Target, a Streptomyces bacterial transcriptional activator domain-containing protein: MRGRPFSGADLTWAAARIQEMLVRITDVAHTLATWHRTAPRPDLTAARRVVTRGLDIDDSAEILYQDWMLIENQAGNRAGVSAAYETLRTVNQRLEIGMEGETEKVFDTIMSRTAS

Starting nanobody, numbered sequentially along the chain: QVQLQESGGGLVQAGGSLRLSCAASGRTNSIFAIGWFRQAPGKEREFVATVEFIGDPTVYADFVKGRFTLSRDNAKNMVYLQMNSLKPEDTAVYYCGADVQDYNLWNEEYYDYWGQGTQVTVSS

Folding the sequences together gives this model.
């Protein structure tokens, strides 16, 4: 918004553009993390770093917690899987929203493997 | 605990197409990925393609990327390998494997359950 004060319509437009940017950043982080952990020689350190940076920008991006759980599972870090899940649960409680079904499926799949 | 059954193999002329199917049964909720591997006579089993069940990311061997496409039908526990532009070099027994560990999608060592294989023969 060059050369004039923000109006209500300008602020609404800016909020919409900021939200679009957050979605794109989340998509990029998710894509990069997936690429790193599914590579022929997985780079779990790089995958974790990408997820951490995405969550620093938007700590409510539930897909990145799913990625976090998958990364920690690949690393053999069961405590890390639980920590990622519990962190998201706390965030969702604060936002008064429910956990996505896919997140529950990711967590249950990981934990059922170790339970059997 | 997981059973896999391949189908869809057969004889096809070069340039033709086939669709392979892998049906999973048993404790399918433990599956992280289903991958396709192939073994030609006198050669070692080699990676072809894998789909991960969470988010459906797919990875392909360099030599088959662009000609083969993985897809899955989650409701039916089915994974499909659509093979187009087939070459005589694609002649092999194709196996599907199930990965319940999710450590490395490319290495057959980390696949825990295997089907019996389906023959694909591509004539010139």
């Amino acid at each position: 918004m060059r050369g004039r004060p923000f109006s209500g319509a300008d602020l609404t437009w800016a909020a919409a553009r900021i939200q679009e940017m957050l979605v794109r950043i989340t998509d990029v982080a998710h894509t990069l993390a997936t690429w790193h952990r599914t590579a022929p020689r997985p780079d779990l350190t790089a995958a974790r770093r990408v997820v951490t940076r995405g969550l620093d920008i938007d700590d409510s991006a539930e897909i990145l917690y799913q990625d976090w759980m998958l990364i920690e599972n690949q690393a053999g870090n069961r405590a890390g899987v639980s920590a990622a899940y519990e962190t998201l649960r706390t965030v969702n409680q604060r936002l008064e929203i429910g956990m996505e079904g896919e997140t529950e499926k990711v967590f249950d799949t990981i934990m059922s493997r170790t339970a059997s | 605990q997981v059973q896999l059954q391949e189908s869809g193999g057969g004889l096809v002329q070069a340039g033709g197409s086939l669709r392979l199917s892998c049906a999973a049964s048993g404790r399918t909720n433990s599956i992280f990925a289903i991958g396709w591997f192939r073994q030609a006579p006198g050669k070692e089993r080699e990676f072809v393609a894998t789909v991960e069940f969470i988010g459906d990311p797919t990875v392909y061997a360099d030599f088959v990327k662009g000609r083969f496409t993985l897809s899955r039908d989650n409701a039916k526990n089915m994974v499909y390998l659509q093979m187009n532009s087939l070459k005589p070099e694609d002649t092999a027994v194709y196996y599907c494997g199930a990965d319940v560990q999710d450590y490395n999608l490319w290495n057959e060592e980390y696949y825990d359950y295997w089907g019996q294989g389906t023959q694909v023969t591509v004539s010139s």

All structures and binding changes were computational predictions, and none was checked by experiment.

## Candidate 1

As a result of I54L and G55Q in CDR2, predicted affinity increased. Leu54 kept isoleucine's packing on target Leu70 and Val106 and also reached Lys105 and Thr109. Where glycine had offered almost nothing, the Gln55 amide hydrogen-bonded to target Gln66 and Asp67, and the side chain lay against Leu70. Binder Asp102 gained a hydrogen bond to target Asn73. Either substitution may have helped, and both were carried forward.

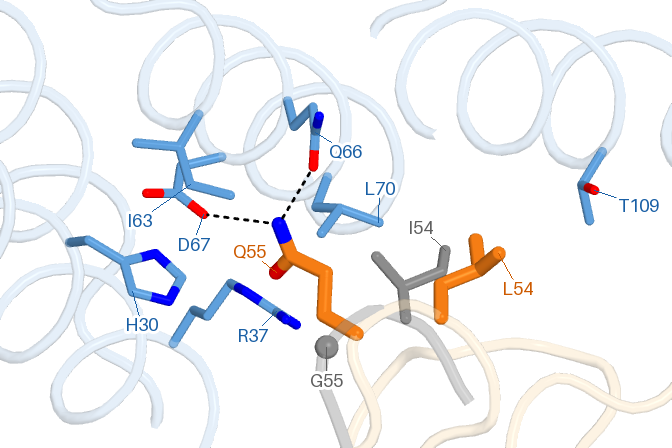
I54L and G55Q, with old side chains gray, new ones orange, and target residues including Gln66, Asp67, Leu70 and Thr109 blue. Here and below, any dashes link polar atoms that lie close in one sampled model; the text counts only contacts that most of the models share.

## Candidate 2

Binding-wise, the CDR3 variant with Q101Y and D102Y was predicted to be impaired relative to the best design so far. Position 101 lost its backbone hydrogen bond to target Arg113, and position 102 switched from target Asn73 to Gln74. The new bond and packing there apparently did not compensate.

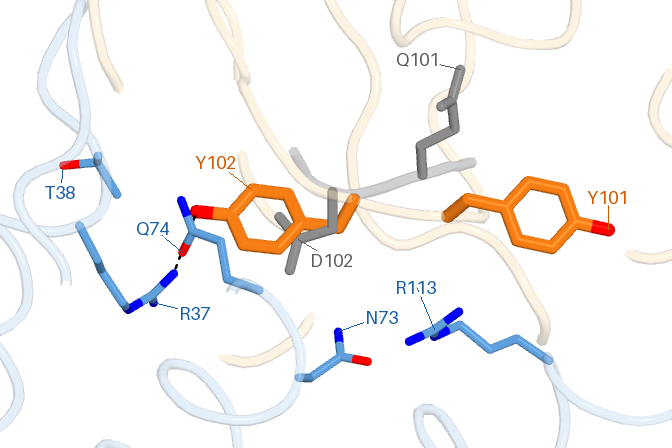
Q101Y and D102Y with target Asn73, Gln74 and Arg113.

## Candidate 3

Due to V100W and L105Y in CDR3, the modelled interaction was severely undermined. Position 100 still only grazed target Arg113, and position 105 still rested on target Thr38. The contacts did not explain the loss.

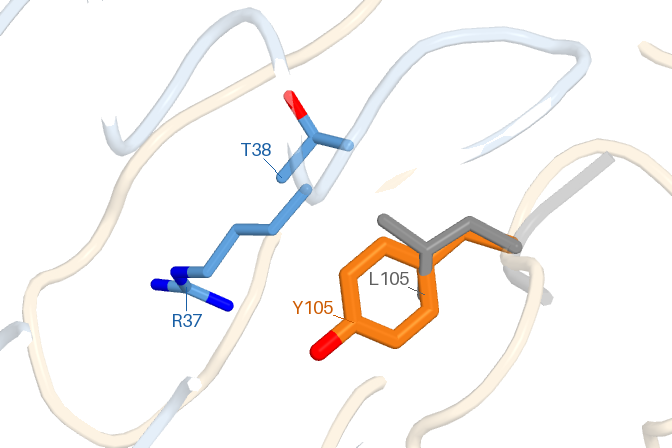
L105Y with target Arg37 and Thr38.

## Candidate 4

Put simply, F32W in CDR1 and L54A in CDR2 were predicted to make the binder stick less tightly. Trp32 added target Leu70 and Thr109 to phenylalanine's contacts with Ile110 and Arg113, but the small Ala54 lost target Lys105, Val106 and Thr109. That lost packing may have outweighed the larger ring's reach.

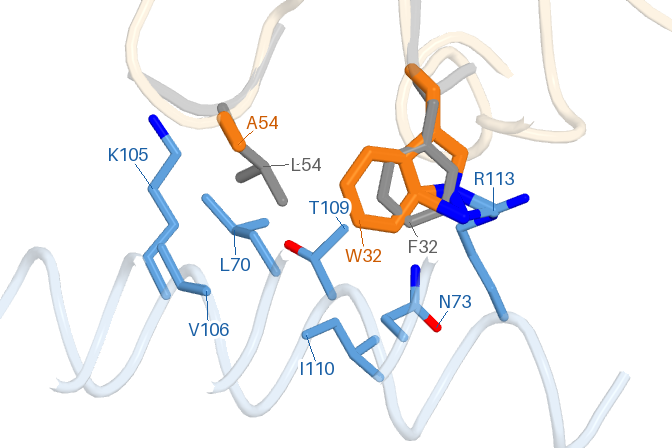
F32W and L54A with target Leu70, Lys105, Val106, Thr109 and Ile110.

## Candidate 5

With E52N in CDR2 and Y103L in CDR3, computed affinity fell sharply. Glu52 had formed a salt bridge with target Arg37, whereas neutral Asn52 found no lasting partner. Leu103 kept the backbone hydrogen bond to target Gln74 and added packing there, while binder Asp102 released target Asn73. The missing charge pair was a likely contributor.

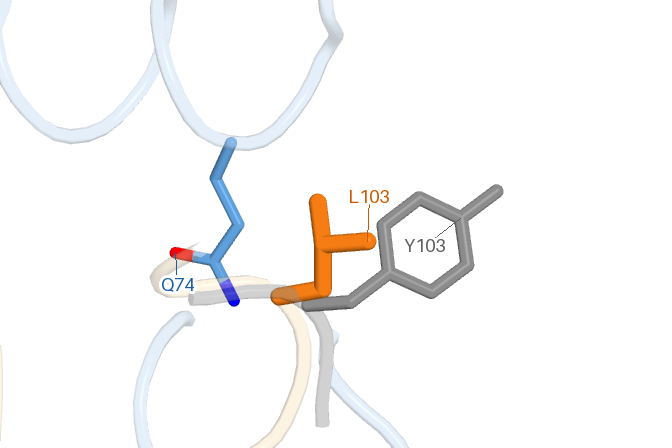
Y103L with target Gln74.

## Candidate 6

The Q55E and Y103F variant was badly impaired in predicted binding. Glu55 gained a salt bridge with target Arg37 but gave up both of glutamine's hydrogen bonds and put a negative charge beside target Asp67. Phe103 kept its backbone bond to target Gln74 and packed against it. Repulsion between the acids plausibly hurt, although it was not tested alone.

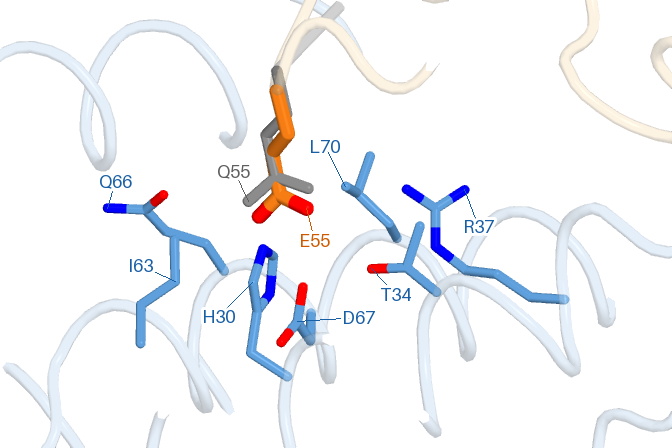
Q55E with target Arg37, Gln66, Asp67 and Leu70.

## Candidate 7

Due to F32A and V100P, the predicted interaction was undermined. Without a ring, position 32 no longer covered target Ile110 and Arg113, which probably mattered, while position 100 stayed peripheral. Packing appeared elsewhere on target Thr38, Pro42 and Gln74, but binder Asp102 lost its bond to target Asn73.

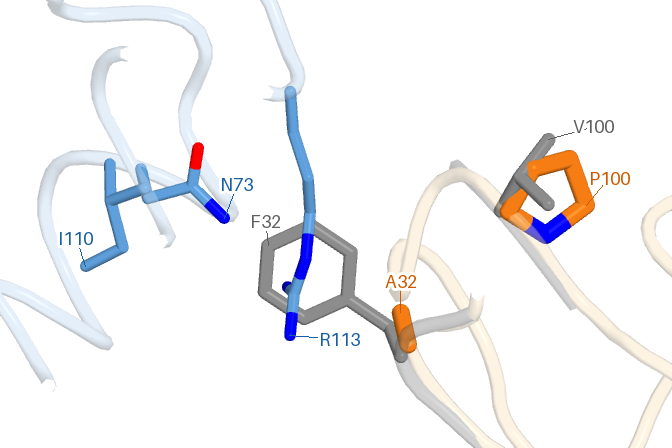
F32A and V100P with target Asn73, Ile110 and Arg113.

## Candidate 8

Y103L and N104Y in CDR3 made the modelled binder hold the target less tightly. Position 103 lost its backbone hydrogen bond to target Gln74. Tyr104 leaned on target Pro42 in place of asparagine's bond to the Pro40 backbone. One nonpolar contact seemed a poor exchange for two hydrogen bonds.

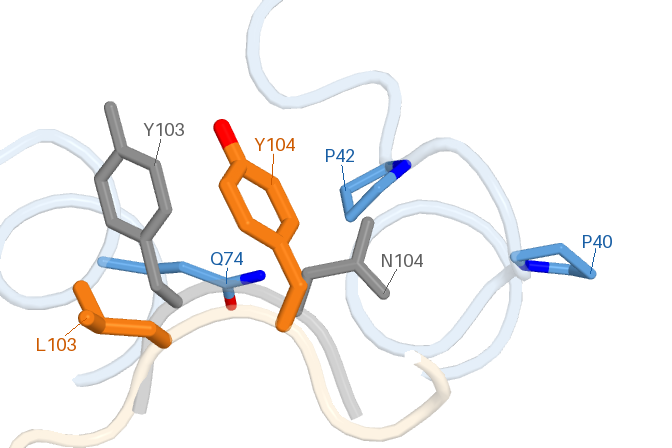
Y103L and N104Y with target Pro40, Pro42 and Gln74.

## Candidate 9

As a result of L54I and D102Y, predicted affinity decreased. Isoleucine, which branches nearer the backbone than leucine, no longer reached target Lys105. Tyr102 traded aspartate's hydrogen bond to target Asn73 for one to Arg37 and rested against Gln74. The two effects could not be separated.

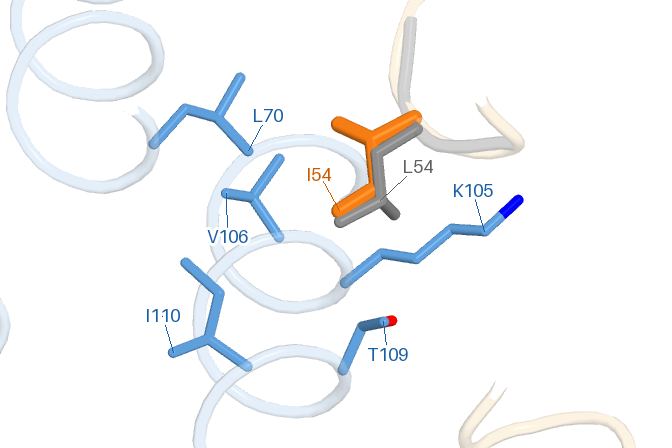
L54I with target Leu70, Lys105, Val106 and Thr109.

## Candidate 10

Binding-wise, the F32W and Q55W variant was predicted to be greatly impaired. The binder could not be placed reliably, so its new contacts were unknown. Two bulky rings may have been hard to fit where Phe32 had met target Ile110 and Arg113 and binder Gln55 had bonded to target Gln66 and Asp67.

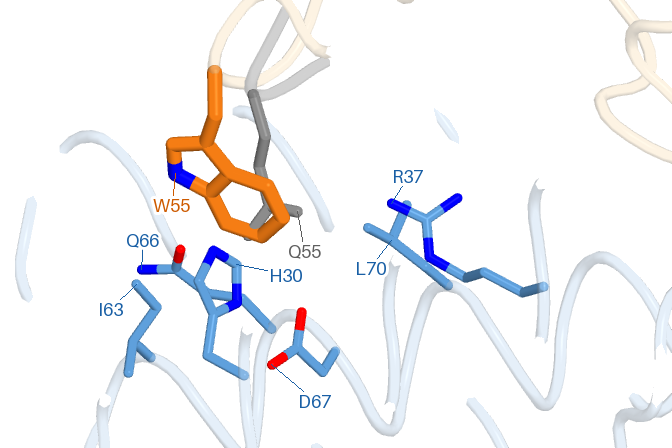
Q55W with target Gln66, Asp67 and Leu70.

## Candidate 11

Due to F53L and P57V in CDR2, the modelled interaction was reinforced. Position 53 had no stable target contact before or after. Val57 kept proline's packing on target Thr34 and extended it to Thr38, a reasonable match for the threonines' methyl groups.

Target Arg37 gained a hydrogen bond from binder Gln55 and a salt bridge from binder Asp102, and the binder's Gln101 backbone replaced Asp102 as the partner of target Asn73. Binder Leu54 left target Leu70. These shifts suggested that the loops had resettled, through either substitution or both. This candidate became the best design so far.

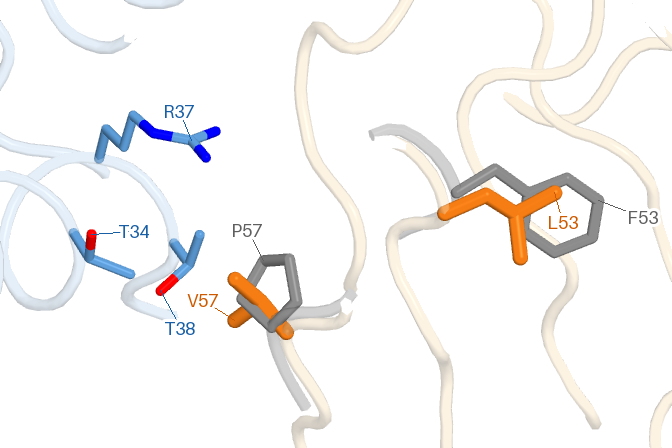
F53L and P57V with target Thr34, Arg37 and Thr38.

## Candidate 12

Put simply, F32L and Q55M loosened the predicted grip relative to candidate 11. Leu32 only brushed the surface where phenylalanine had sat on target Thr109, Ile110 and Arg113. Met55 lay against target Ile63, Gln66 and Leu70 but lacked glutamine's hydrogen bonds to Arg37, Gln66 and Asp67. Either loss could have contributed.

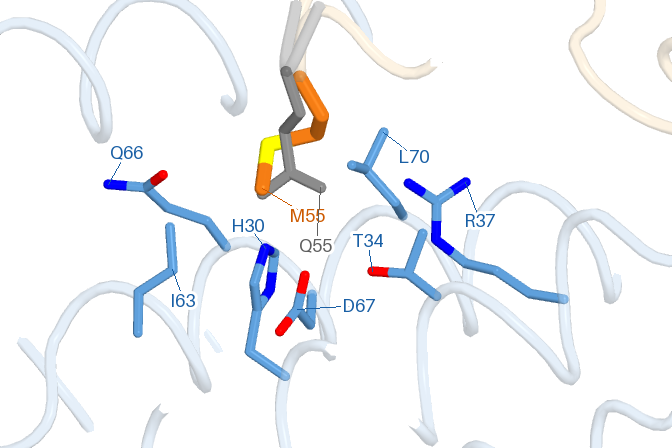
Q55M with target Arg37, Ile63, Gln66, Asp67 and Leu70.

## Candidate 13

Following Q101D and W106Y in CDR3, computed affinity decreased. Asp101 formed a salt bridge with target Arg113 but lost the backbone bond to Asn73. Tyr106 kept tryptophan's hydrogen bond to the target Thr38 backbone and its packing on Ala39 and Pro40, and also packed against Thr38. These contacts gave no clear reason for the decline.

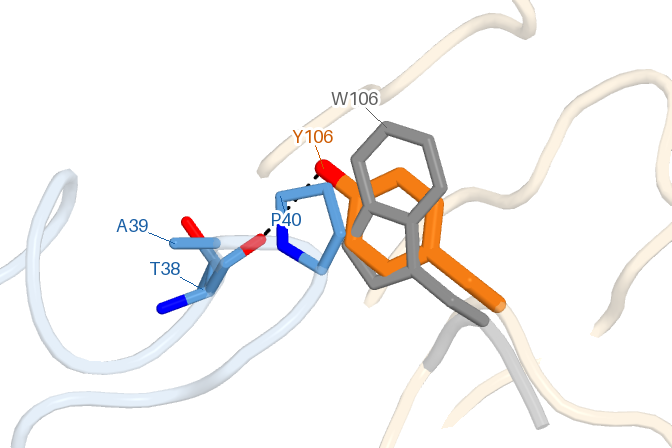
W106Y with target Thr38, Ala39 and Pro40.

## Candidate 14

The E52R and Y103T variant showed impaired binding in the prediction. Arg52 replaced the salt bridge to target Arg37 with a presumably repulsive pair of positive charges. Thr103 kept the backbone bond to target Gln74 but lost tyrosine's packing there and its hydrogen bond to Arg113. Binder Gln55 gained a backbone bond to target Glu102, while binder Val57, Gln101 and Asp102 each lost a contact.

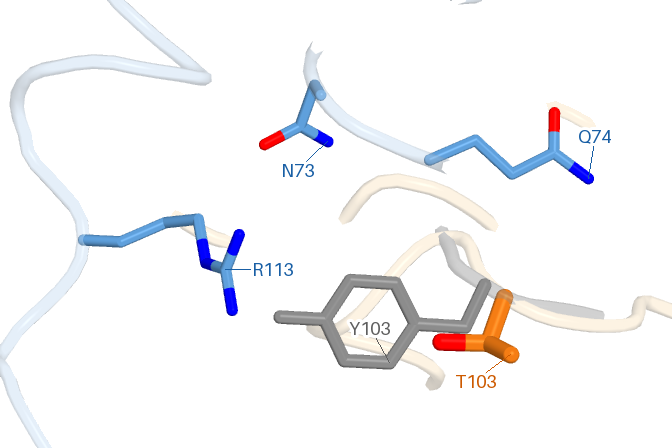
Y103T with target Asn73, Gln74 and Arg113.

## Candidate 15

Due to F32W and E52P, the predicted interaction was severely undermined. No dependable arrangement of the complex emerged, so any explanation was tentative. Proline removed the acid that had paired with target Arg37 and may have strained CDR2, while tryptophan enlarged the ring that had rested on target Thr109, Ile110 and Arg113.

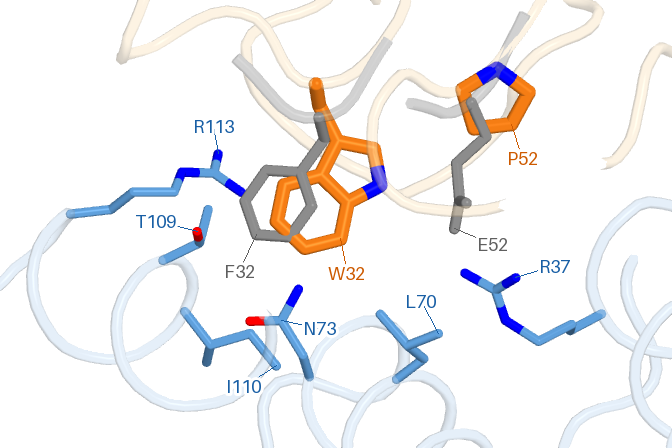
F32W and E52P with target Arg37, Thr109, Ile110 and Arg113.

## Candidate 16

E52S and W106R were predicted to make the binder stick less tightly. Ser52 lost the salt bridge to target Arg37, as did binder Asp102. Arg106 kept its contacts with target Thr38 and Pro40 but not Ala39. New backbone bonds to target Glu102 and Lys105 apparently could not offset these and other losses, and binder Arg72 came near the like charge of target Lys105.

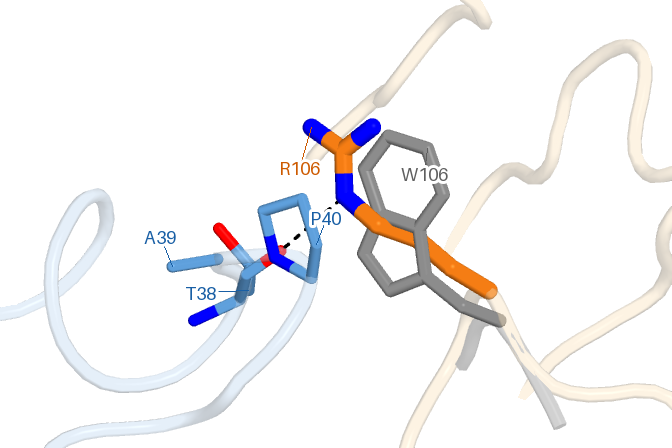
W106R with target Thr38, Ala39 and Pro40.

## Candidate 17

As a result of F32L and Q55L, predicted affinity dropped steeply. Leu32 again made only glancing contacts. Leu55 packed against target Gln66 and Leu70 without glutamine's hydrogen bonds, and binder Val57 slipped off target Thr38. Candidate 12 differed only at position 55 and lost less, suggesting that flexible methionine was tolerated there better than branched leucine.

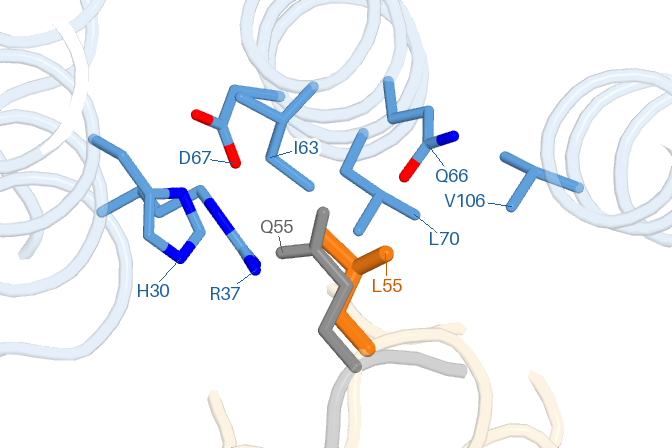
Q55L with target Arg37, Gln66, Asp67 and Leu70.

## Candidate 18

Binding-wise, the F32I and E52I variant was computed to be heavily impaired. Ile32 merely skimmed target Thr109 in place of the ring's broad packing, and nonpolar Ile52 could not pair with target Arg37. Binder Gln55 and Gln101 also lost their bonds to target Arg37 and Asn73, respectively. Weakening two anchors together probably explained the size of the drop.

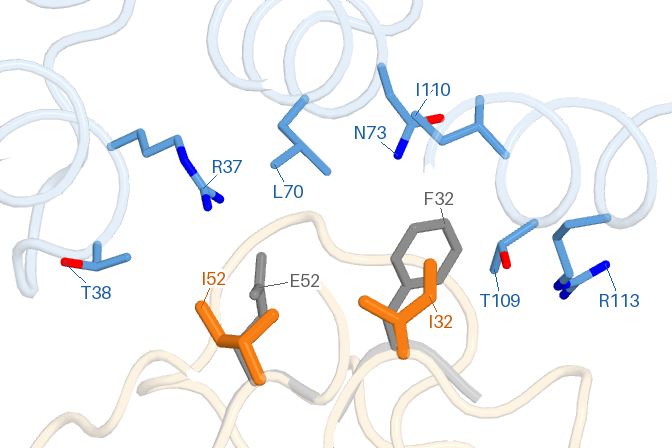
F32I and E52I with target Arg37, Thr38, Thr109, Ile110 and Arg113.

## Final design

Candidate 11 was the best overall. It carried F53L, I54L, G55Q and P57V, all in CDR2, and was predicted to bind far better than the starting nanobody, with a confidently modelled interface.

Final sequence: QVQLQESGGGLVQAGGSLRLSCAASGRTNSIFAIGWFRQAPGKEREFVATVELLQDVTVYADFVKGRFTLSRDNAKNMVYLQMNSLKPEDTAVYYCGADVQDYNLWNEEYYDYWGQGTQVTVSS

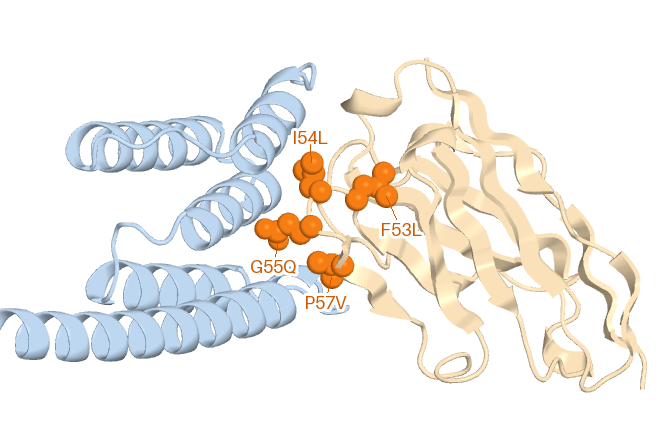
The final complex, with the target pale blue, the binder pale orange and side chains that differ from the start as orange spheres.

## What the target wanted

Because substitutions came in pairs, the preferences at single positions were inferences. The predictions favored binder acids at 52 and 102 facing target Arg37, and a neutral amide, Gln55, linking target Arg37, Gln66 and Asp67. They also favored aliphatic packing, with Leu54 on target Lys105, Val106 and Thr109, and binder Val57 and Leu105 around target Thr38.

The preferred binder aromatics were Phe32 on target Thr109, Ile110 and Arg113, Tyr103 between target Gln74 and Arg113, and Trp106 on target Ala39 and Pro40. Binder Asn104 and the Gln101 backbone added hydrogen bonds.

The predictions disfavored designs that removed or reversed the charge at 52, put an acid or a hydrophobic residue at 55, replaced Phe32 with anything smaller or larger, shrank Leu54, or introduced extra aromatic rings into CDR3.